Variants of a minibinder against RuvC

The target was the bacterial crossover junction endodeoxyribonuclease RuvC.

Target sequence: MRVLGIDPGSVTTGYGLVELRGDTLHAVTFGAITTQAGLPFAQRLLRIHQELRTLLTRARPDCAAVEAVFFARNVQSALRLGQARGVALLALAEEKVEIHEYSALEVKQAVTSYGHAAKGQVQEMVRLLLGLAEAPSPVDAADALAVAICHHHAARLKARLRER

Starting binder sequence: ESLDEMERRYDRMSSAERRAFLRRLIRRHERAARRNPRKRKRYREIVGFIRKNEGLPDMIGNLLYTLMARVRAVQ

Predicted structure:
Amino acid sequence: MRVLGIDPGSVTTGYGLVELRGDTLHAVTFGAITTQAGLPFAQRLLRIHQELRTLLTRARPDCAAVEAVFFARNVQSALRLGQARGVALLALAEEKVEIHEYSALEVKQAVTSYGHAAKGQVQEMVRLLLGLAEAPSPVDAADALAVAICHHHAARLKARLRER
Amino acid sequence: ESLDEMERRYDRMSSAERRAFLRRLIRRHERAARRNPRKRKRYREIVGFIRKNEGLPDMIGNLLYTLMARVRAVQ
Repeated sequence: MRVLGIDPGSVTTGYGLVELRGDTLHAVTFGAITTQAGLPFAQRLLRIHQELRTLLTRARPDCAAVEAVFFARNVQSALRLGQARGVALLALAEEKVEIHEYSALEVKQAVTSYGHAAKGQVQEMVRLLLGLAEAPSPVDAADALAVAICHHHAARLKARLRER
Repeated sequence: ESLDEMERRYDRMSSAERRAFLRRLIRRHERAARRNPRKRKRYREIVGFIRKNEGLPDMIGNLLYTLMARVRAVQ
């Protein structure tokens, strides 16, 4: 099972593809889509959409896991984050990729057992869980990988409960 | 014991039993690290993370499963 994790953001959108092979999780690809701050915002959204569509065509995930982000520092930041998130959801829907959503708390608990874990803890745990030599960078890619791991954990628990 | 069996057993444990289980797991893999230099770095990293993760008693079974799957794949 191949899960594409997405950490939406107006400046930087993280992505990470995690594949379950036997009992182990493997990072297939990860990175970030960064937009130029000098471009009109609509063009930045277009860039995010185009890059995600290209990624989906290559990666061909079985499903996607997206972080549910409901709070930002201010109204303008919340609107821009919502717009970037909406573009990511649109790209997924266009490619008919099933979408699963997880809170920031759920993601942190899934990779560190602690909902208030620092970002450095998340990056280091992602490295360990995926068997990577170095912590994935940028941090947005590590966060996206963490969302994918969260879904793999949730899917395995769901499958276990159905066997009963 | 399979990973699924280990996870189910761990999930049924009390907090005190989980702490004892994790401590035994840490000791077992520390000993294995000393005996196997090629795997030593990987075992130490996993053991170190389990120890540094506060709430050893609060470690969830899903996370334990994923960590142990990685450890067993190296063995």

All structures and binding outcomes described here were estimated by computation, and none was measured.

The first trial made the mutation p.Ala73Asn in binder helix 4, where alanine had grazed target Thr24. Predicted binding was preserved, and the starting sequence remained the working design. The asparagine formed a hydrogen bond to Thr24, which perhaps only repaid the cost of taking both polar groups out of water.

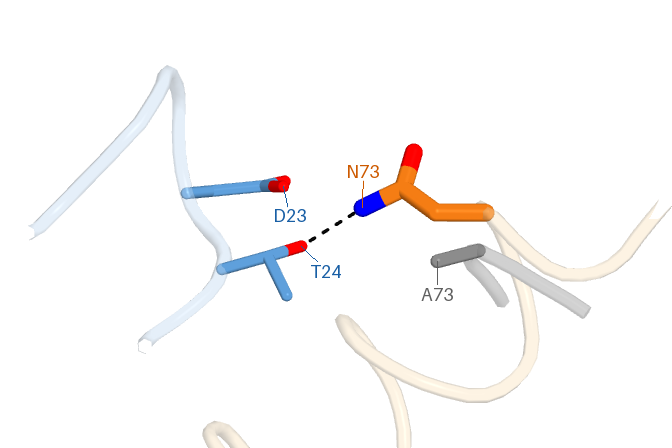
The p.Ala73Asn site with target Asp23 and Thr24, showing the old side chain in gray, the new in orange and target residues in blue. Dashes in these pictures mark polar contacts in a single prediction; some don't hold up in repeat predictions, and the text doesn't count them.

In the same helix, p.Leu67Trp replaced a leucine that had rested against target Leu129. Modelled binding was weaker, so leucine stayed. The variant could not be placed reliably on the target; the indole may have been too bulky for this hydrophobic contact.

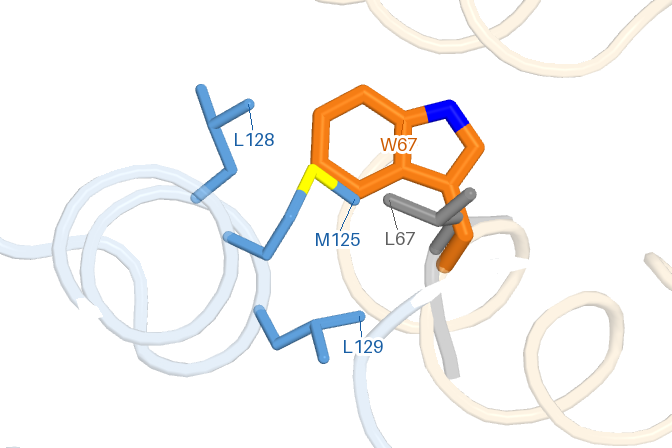
The p.Leu67Trp site with target Met125, Leu128 and Leu129.

The pair p.Asn53Asp/p.Leu67Lys changed that leucine along with a helix 3 asparagine that had brushed target Thr112 and Tyr114. The variant was predicted to bind far worse and was dropped. No dependable pose emerged. Burying a lysine beside target Leu129 would plausibly be costly, although the aspartate could also have contributed.

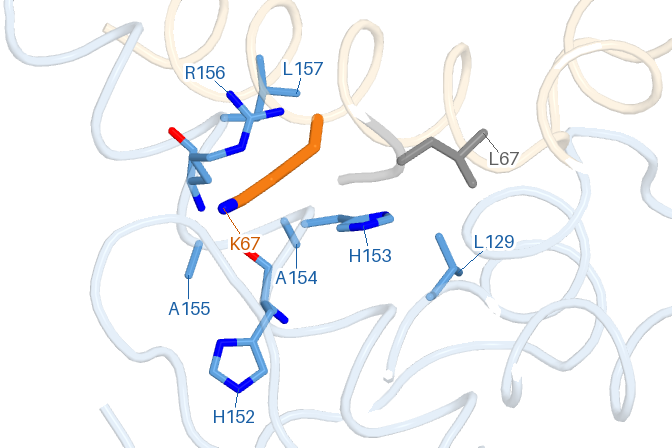
The p.Leu67Lys site, overlaid on the earlier design's pose, with target Leu129 and His152 through Leu157.

In p.Ile46Val/p.Tyr65Phe, the helix 3 isoleucine had lacked a steady target contact, while the helix 4 tyrosine had hydrogen-bonded to target Asp23 and leaned on Arg156. Following these mutations, the computed complex was more stable, and the variant became the working design. Neither new residue touched the target consistently. Elsewhere, binder Asn53 gained a hydrogen bond to target Ser113, while binder Asn62 and Arg70 each lost one to the target backbone. These contacts did not explain the gain, and neither mutation could be credited alone.

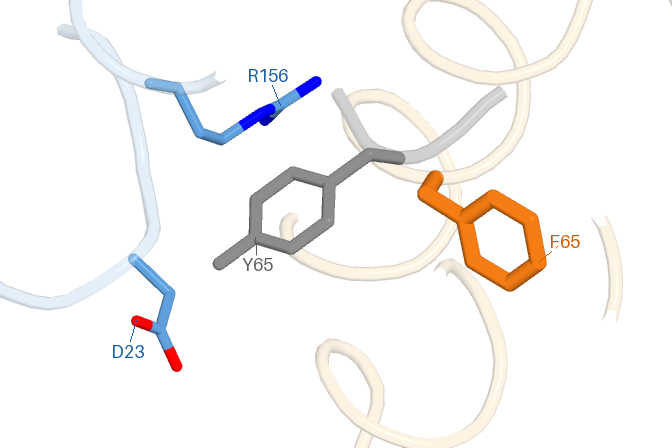
The p.Tyr65Phe site with target Asp23 and Arg156.

The mutation p.Phe49Leu removed a helix 3 ring that had lain against target Met125. This variant was a stronger predicted binder than the working design and replaced it. Leucine only skimmed Met125, and binder Met59 gained contact with target Gln109, although binder Glu45 lost its salt bridge to target Arg127. The smaller side chain may have let the helices settle differently.

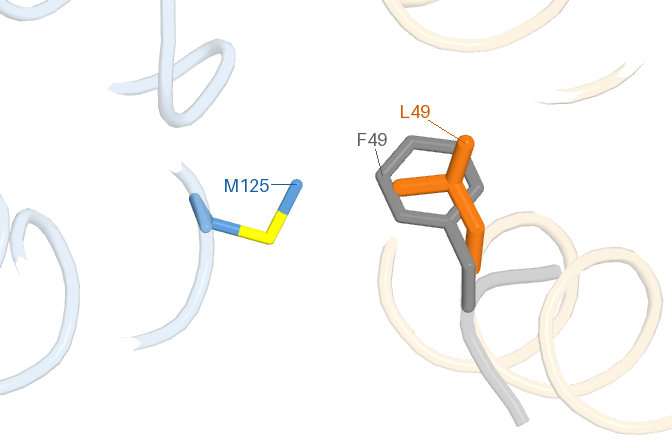
The p.Phe49Leu site with target Met125.

The trial of p.Glu7Lys/p.Leu67Met altered a helix 1 glutamate salt-bridged to target Arg156 and Arg160, and the leucine that now lay against target Leu128. The variant was expected to bind far more loosely and was set aside. It had no trustworthy pose. Repulsion between lysine and the arginines was a plausible cause, but the methionine's effect was not separated.

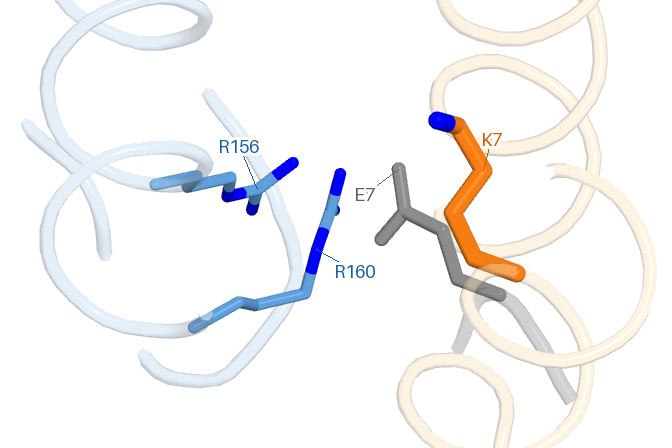
The p.Glu7Lys site with target Arg156 and Arg160.

The single mutation p.Glu7Phe replaced the same salt-bridging glutamate. Computed binding was about preserved, and the working design stood. Phenylalanine made only glancing contact with target Arg160, but binder Asn62, Leu63 and Phe65 gained contacts with target His153, Ala110 and Asp23, respectively. These may have offset the lost salt bridges, which appeared dispensable.

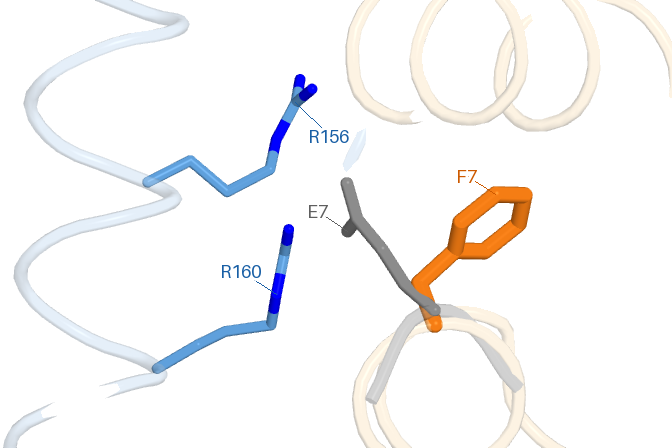
The p.Glu7Phe site with target Arg156 and Arg160.

In helix 4, p.Leu63Phe changed a leucine nestled among target Val111, Thr112, Ser113 and Leu129. Predicted binding afterward was weaker, and the mutation was not kept. The ring retained those partners and reached target Met125, but binder Asn62 lost its contacts with target His153 and Arg156. The added bulk probably displaced the neighboring part of the helix.

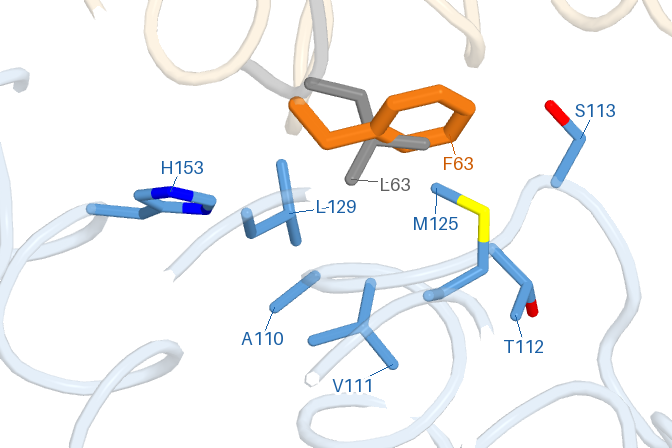
The p.Leu63Phe site with target Ala110 through Ser113, Met125, Leu129 and His153.

The pair p.Asp11Glu/p.Met59Leu altered a helix 1 aspartate paired with target Arg160 and the helix 4 methionine touching target Gln109. The variant was modelled to bind worse and was discarded. Glutamate kept the salt bridge, while leucine met target Ser113 instead of Gln109. Either the longer acid or the shifted packing could have been responsible.

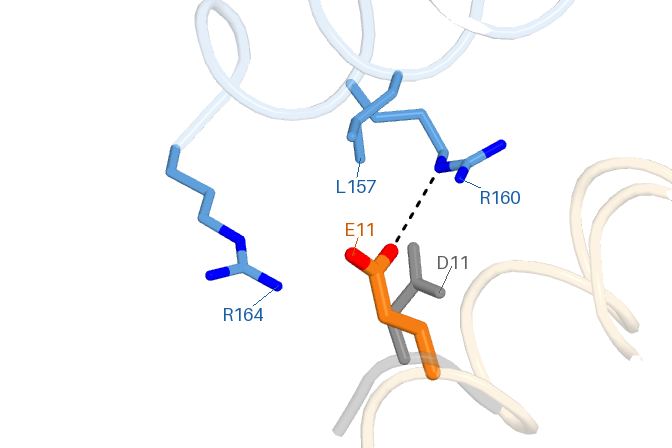
The p.Asp11Glu site with target Leu157, Arg160 and Arg164.

The mutation p.Leu63Tyr again replaced the leucine lying between target Val111, Thr112, Ser113 and Leu129. The resulting complex was predicted to be less stable, so leucine remained. Tyrosine hydrogen-bonded to Ser113 and reached target Ala110 and Met125, while binder Asn62 traded its existing contacts for other hydrogen bonds. As with phenylalanine, an aromatic ring seemed to gain contacts at the price of disturbing its neighbor.

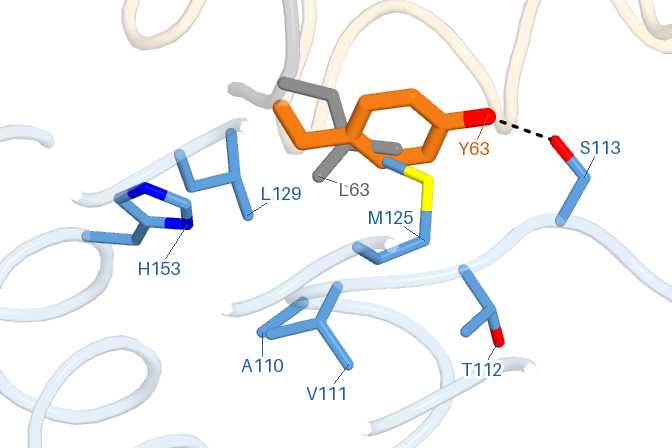
The p.Leu63Tyr site with target Ala110 through Ser113, Met125, Leu129 and His153.

In p.Leu49Ala/p.Ala69Leu, the leucine had lightly touched target Met125, and the helix 4 alanine had sat against target Asp23. This variant was a far weaker predicted binder than the working design and was not retained. Its placement was uncertain. Lost hydrophobic bulk at binder position 49, crowding at position 69, or both might have accounted for the decline.

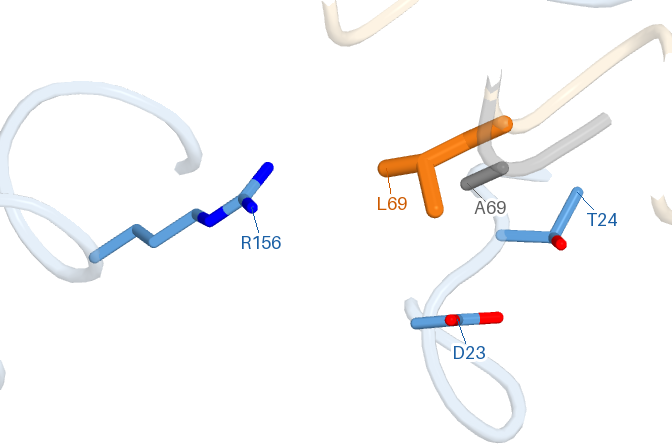
The p.Ala69Leu site with target Asp23, Thr24 and Arg156.

The mutation p.Glu7Asp shortened the acid that bridged target Arg156 and Arg160. The variant was computed to bind more loosely, and glutamate stayed. Both salt bridges survived, but binder Arg8 came near the like charge of target Arg160, and binder Asn62 lost its backbone hydrogen bond to target Arg156. Since phenylalanine had been tolerated here, the penalty probably came from rearranging around the shorter acid.

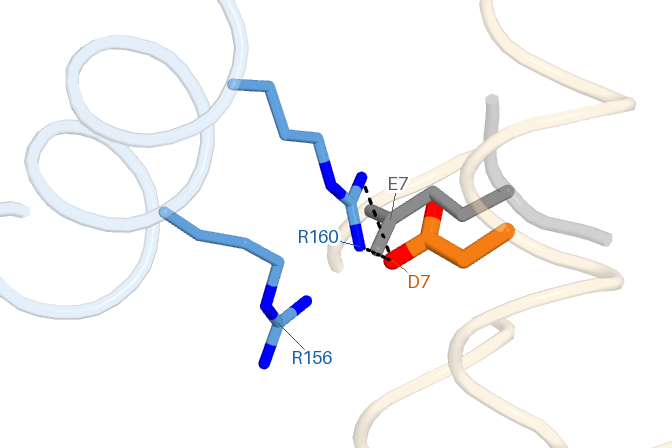
The p.Glu7Asp site with target Arg156 and Arg160.

The trial of p.Glu54Gln/p.Leu63Ile changed a loop glutamate with no lasting target contact and the leucine beside target Val111, Thr112, Ser113 and Leu129. Predicted binding was enhanced, and both mutations entered the working design. Isoleucine kept those partners and added target Ala110, while binder Glu45 regained its salt bridge to target Arg127. The compact branched side chain may have fitted better, although the glutamine, also without a steady contact, could have helped by removing a charge.

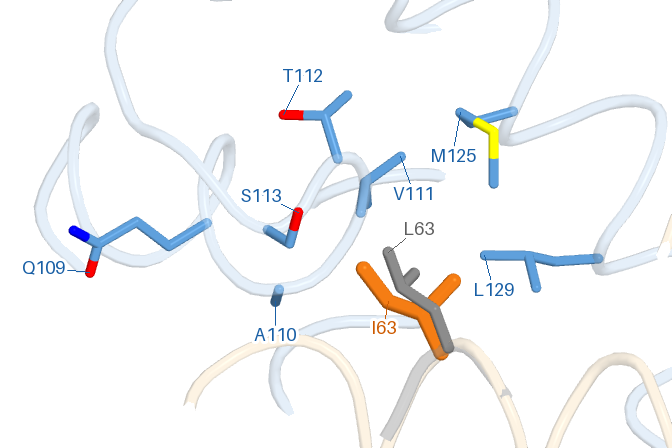
The p.Leu63Ile site with target Gln109 through Ser113, Met125 and Leu129.

In p.Asn53Thr/p.Thr66Gln, the asparagine had hydrogen-bonded to target Ser113. The helix 4 threonine had touched target Leu25 and Leu129 while hydrogen-bonding to His153 and Arg156. Modelled binding after these mutations was far weaker, and neither was kept. No reliable pose was obtained. Glutamine may have been too long for the threonine's mixed polar and nonpolar site, or the bond to Ser113 may have been lost.

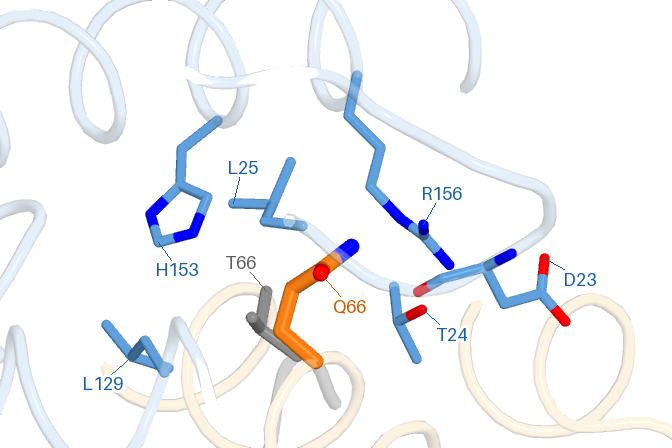
The p.Thr66Gln site with target Asp23 through Leu25, Leu129, His153 and Arg156.

The pair p.Asp11Ser/p.Glu45Lys replaced acids that had formed salt bridges with target Arg160 and Arg127, respectively. The variant was predicted to bind far worse and was dropped. Serine merely brushed target Arg164. Lysine, in helix 3, kept contact with target Leu128 and paired with Glu124, but lay close to Arg127. The new ion pair apparently could not make up for this repulsion and the lost bridges.

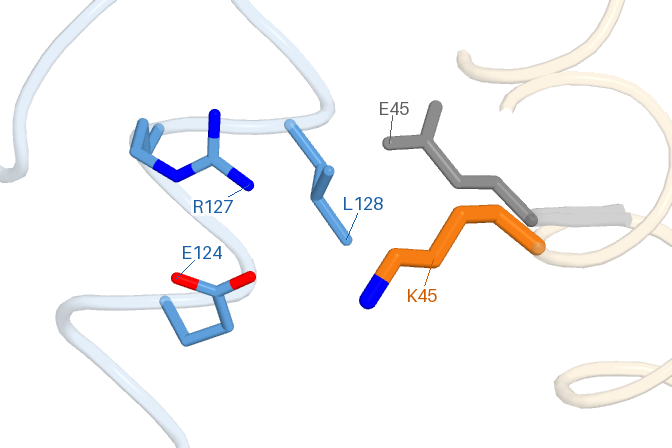
The p.Glu45Lys site with target Glu124, Arg127 and Leu128.

The mutations p.Asn53Ile/p.Ala69His replaced the asparagine bonded to target Ser113 and the alanine against target Asp23. The computed complex was far less stable, leaving the working design unchanged. Isoleucine could not keep the hydrogen bond and only grazed target Thr112 and Ser113. Histidine still touched target Asp23, which now lay near the like charge of binder Asp4. The missing bond and the extra bulk were both plausible causes.

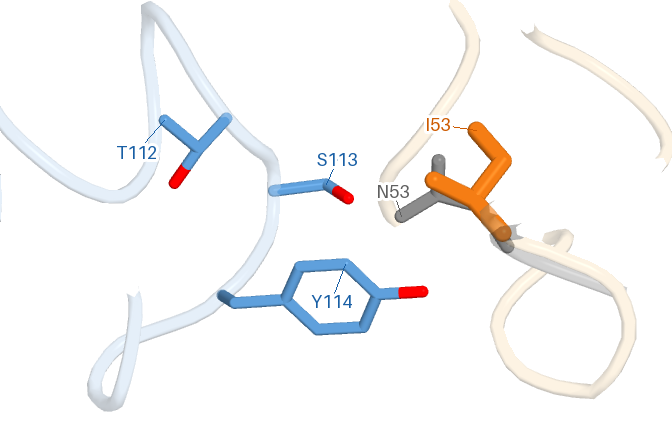
The p.Asn53Ile site with target Thr112, Ser113 and Tyr114.

The best design overall carried p.Ile46Val/p.Phe49Leu/p.Glu54Gln/p.Leu63Ile/p.Tyr65Phe. It was predicted to bind far better than the start, with a confidently modelled interface.

Final binder sequence: ESLDEMERRYDRMSSAERRAFLRRLIRRHERAARRNPRKRKRYREVVGLIRKNQGLPDMIGNILFTLMARVRAVQ

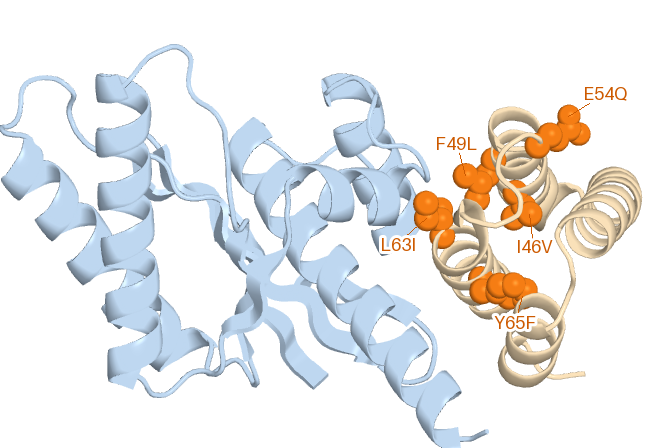
The whole final complex, with the target in pale blue, the binder in pale orange and side chains that differ from the start as orange spheres.

Taken together, the predictions favored a binder that presented modestly sized side chains along helix 4. These were an aliphatic Ile63 against target Ala110 through Ser113 and Leu129, Leu67 against target Leu128, a short hydrogen-bonding Thr66 by target His153 and Arg156, and a small Ala69 by target Asp23. Around them, binder Leu49 and Met59 supplied packing, while binder Asn53, Asn62 and Arg70 supplied hydrogen bonds. Acids at binder positions 7, 11 and 45 faced the target's arginines, although position 7 also tolerated phenylalanine.

The predictions disfavored aromatic rings at binder position 63, tryptophan at 67 and aspartate at 7. On the less certain evidence of paired mutations, they also argued against lysine at 7, 45 or 67, larger residues at 66 or 69, and giving up Asn53.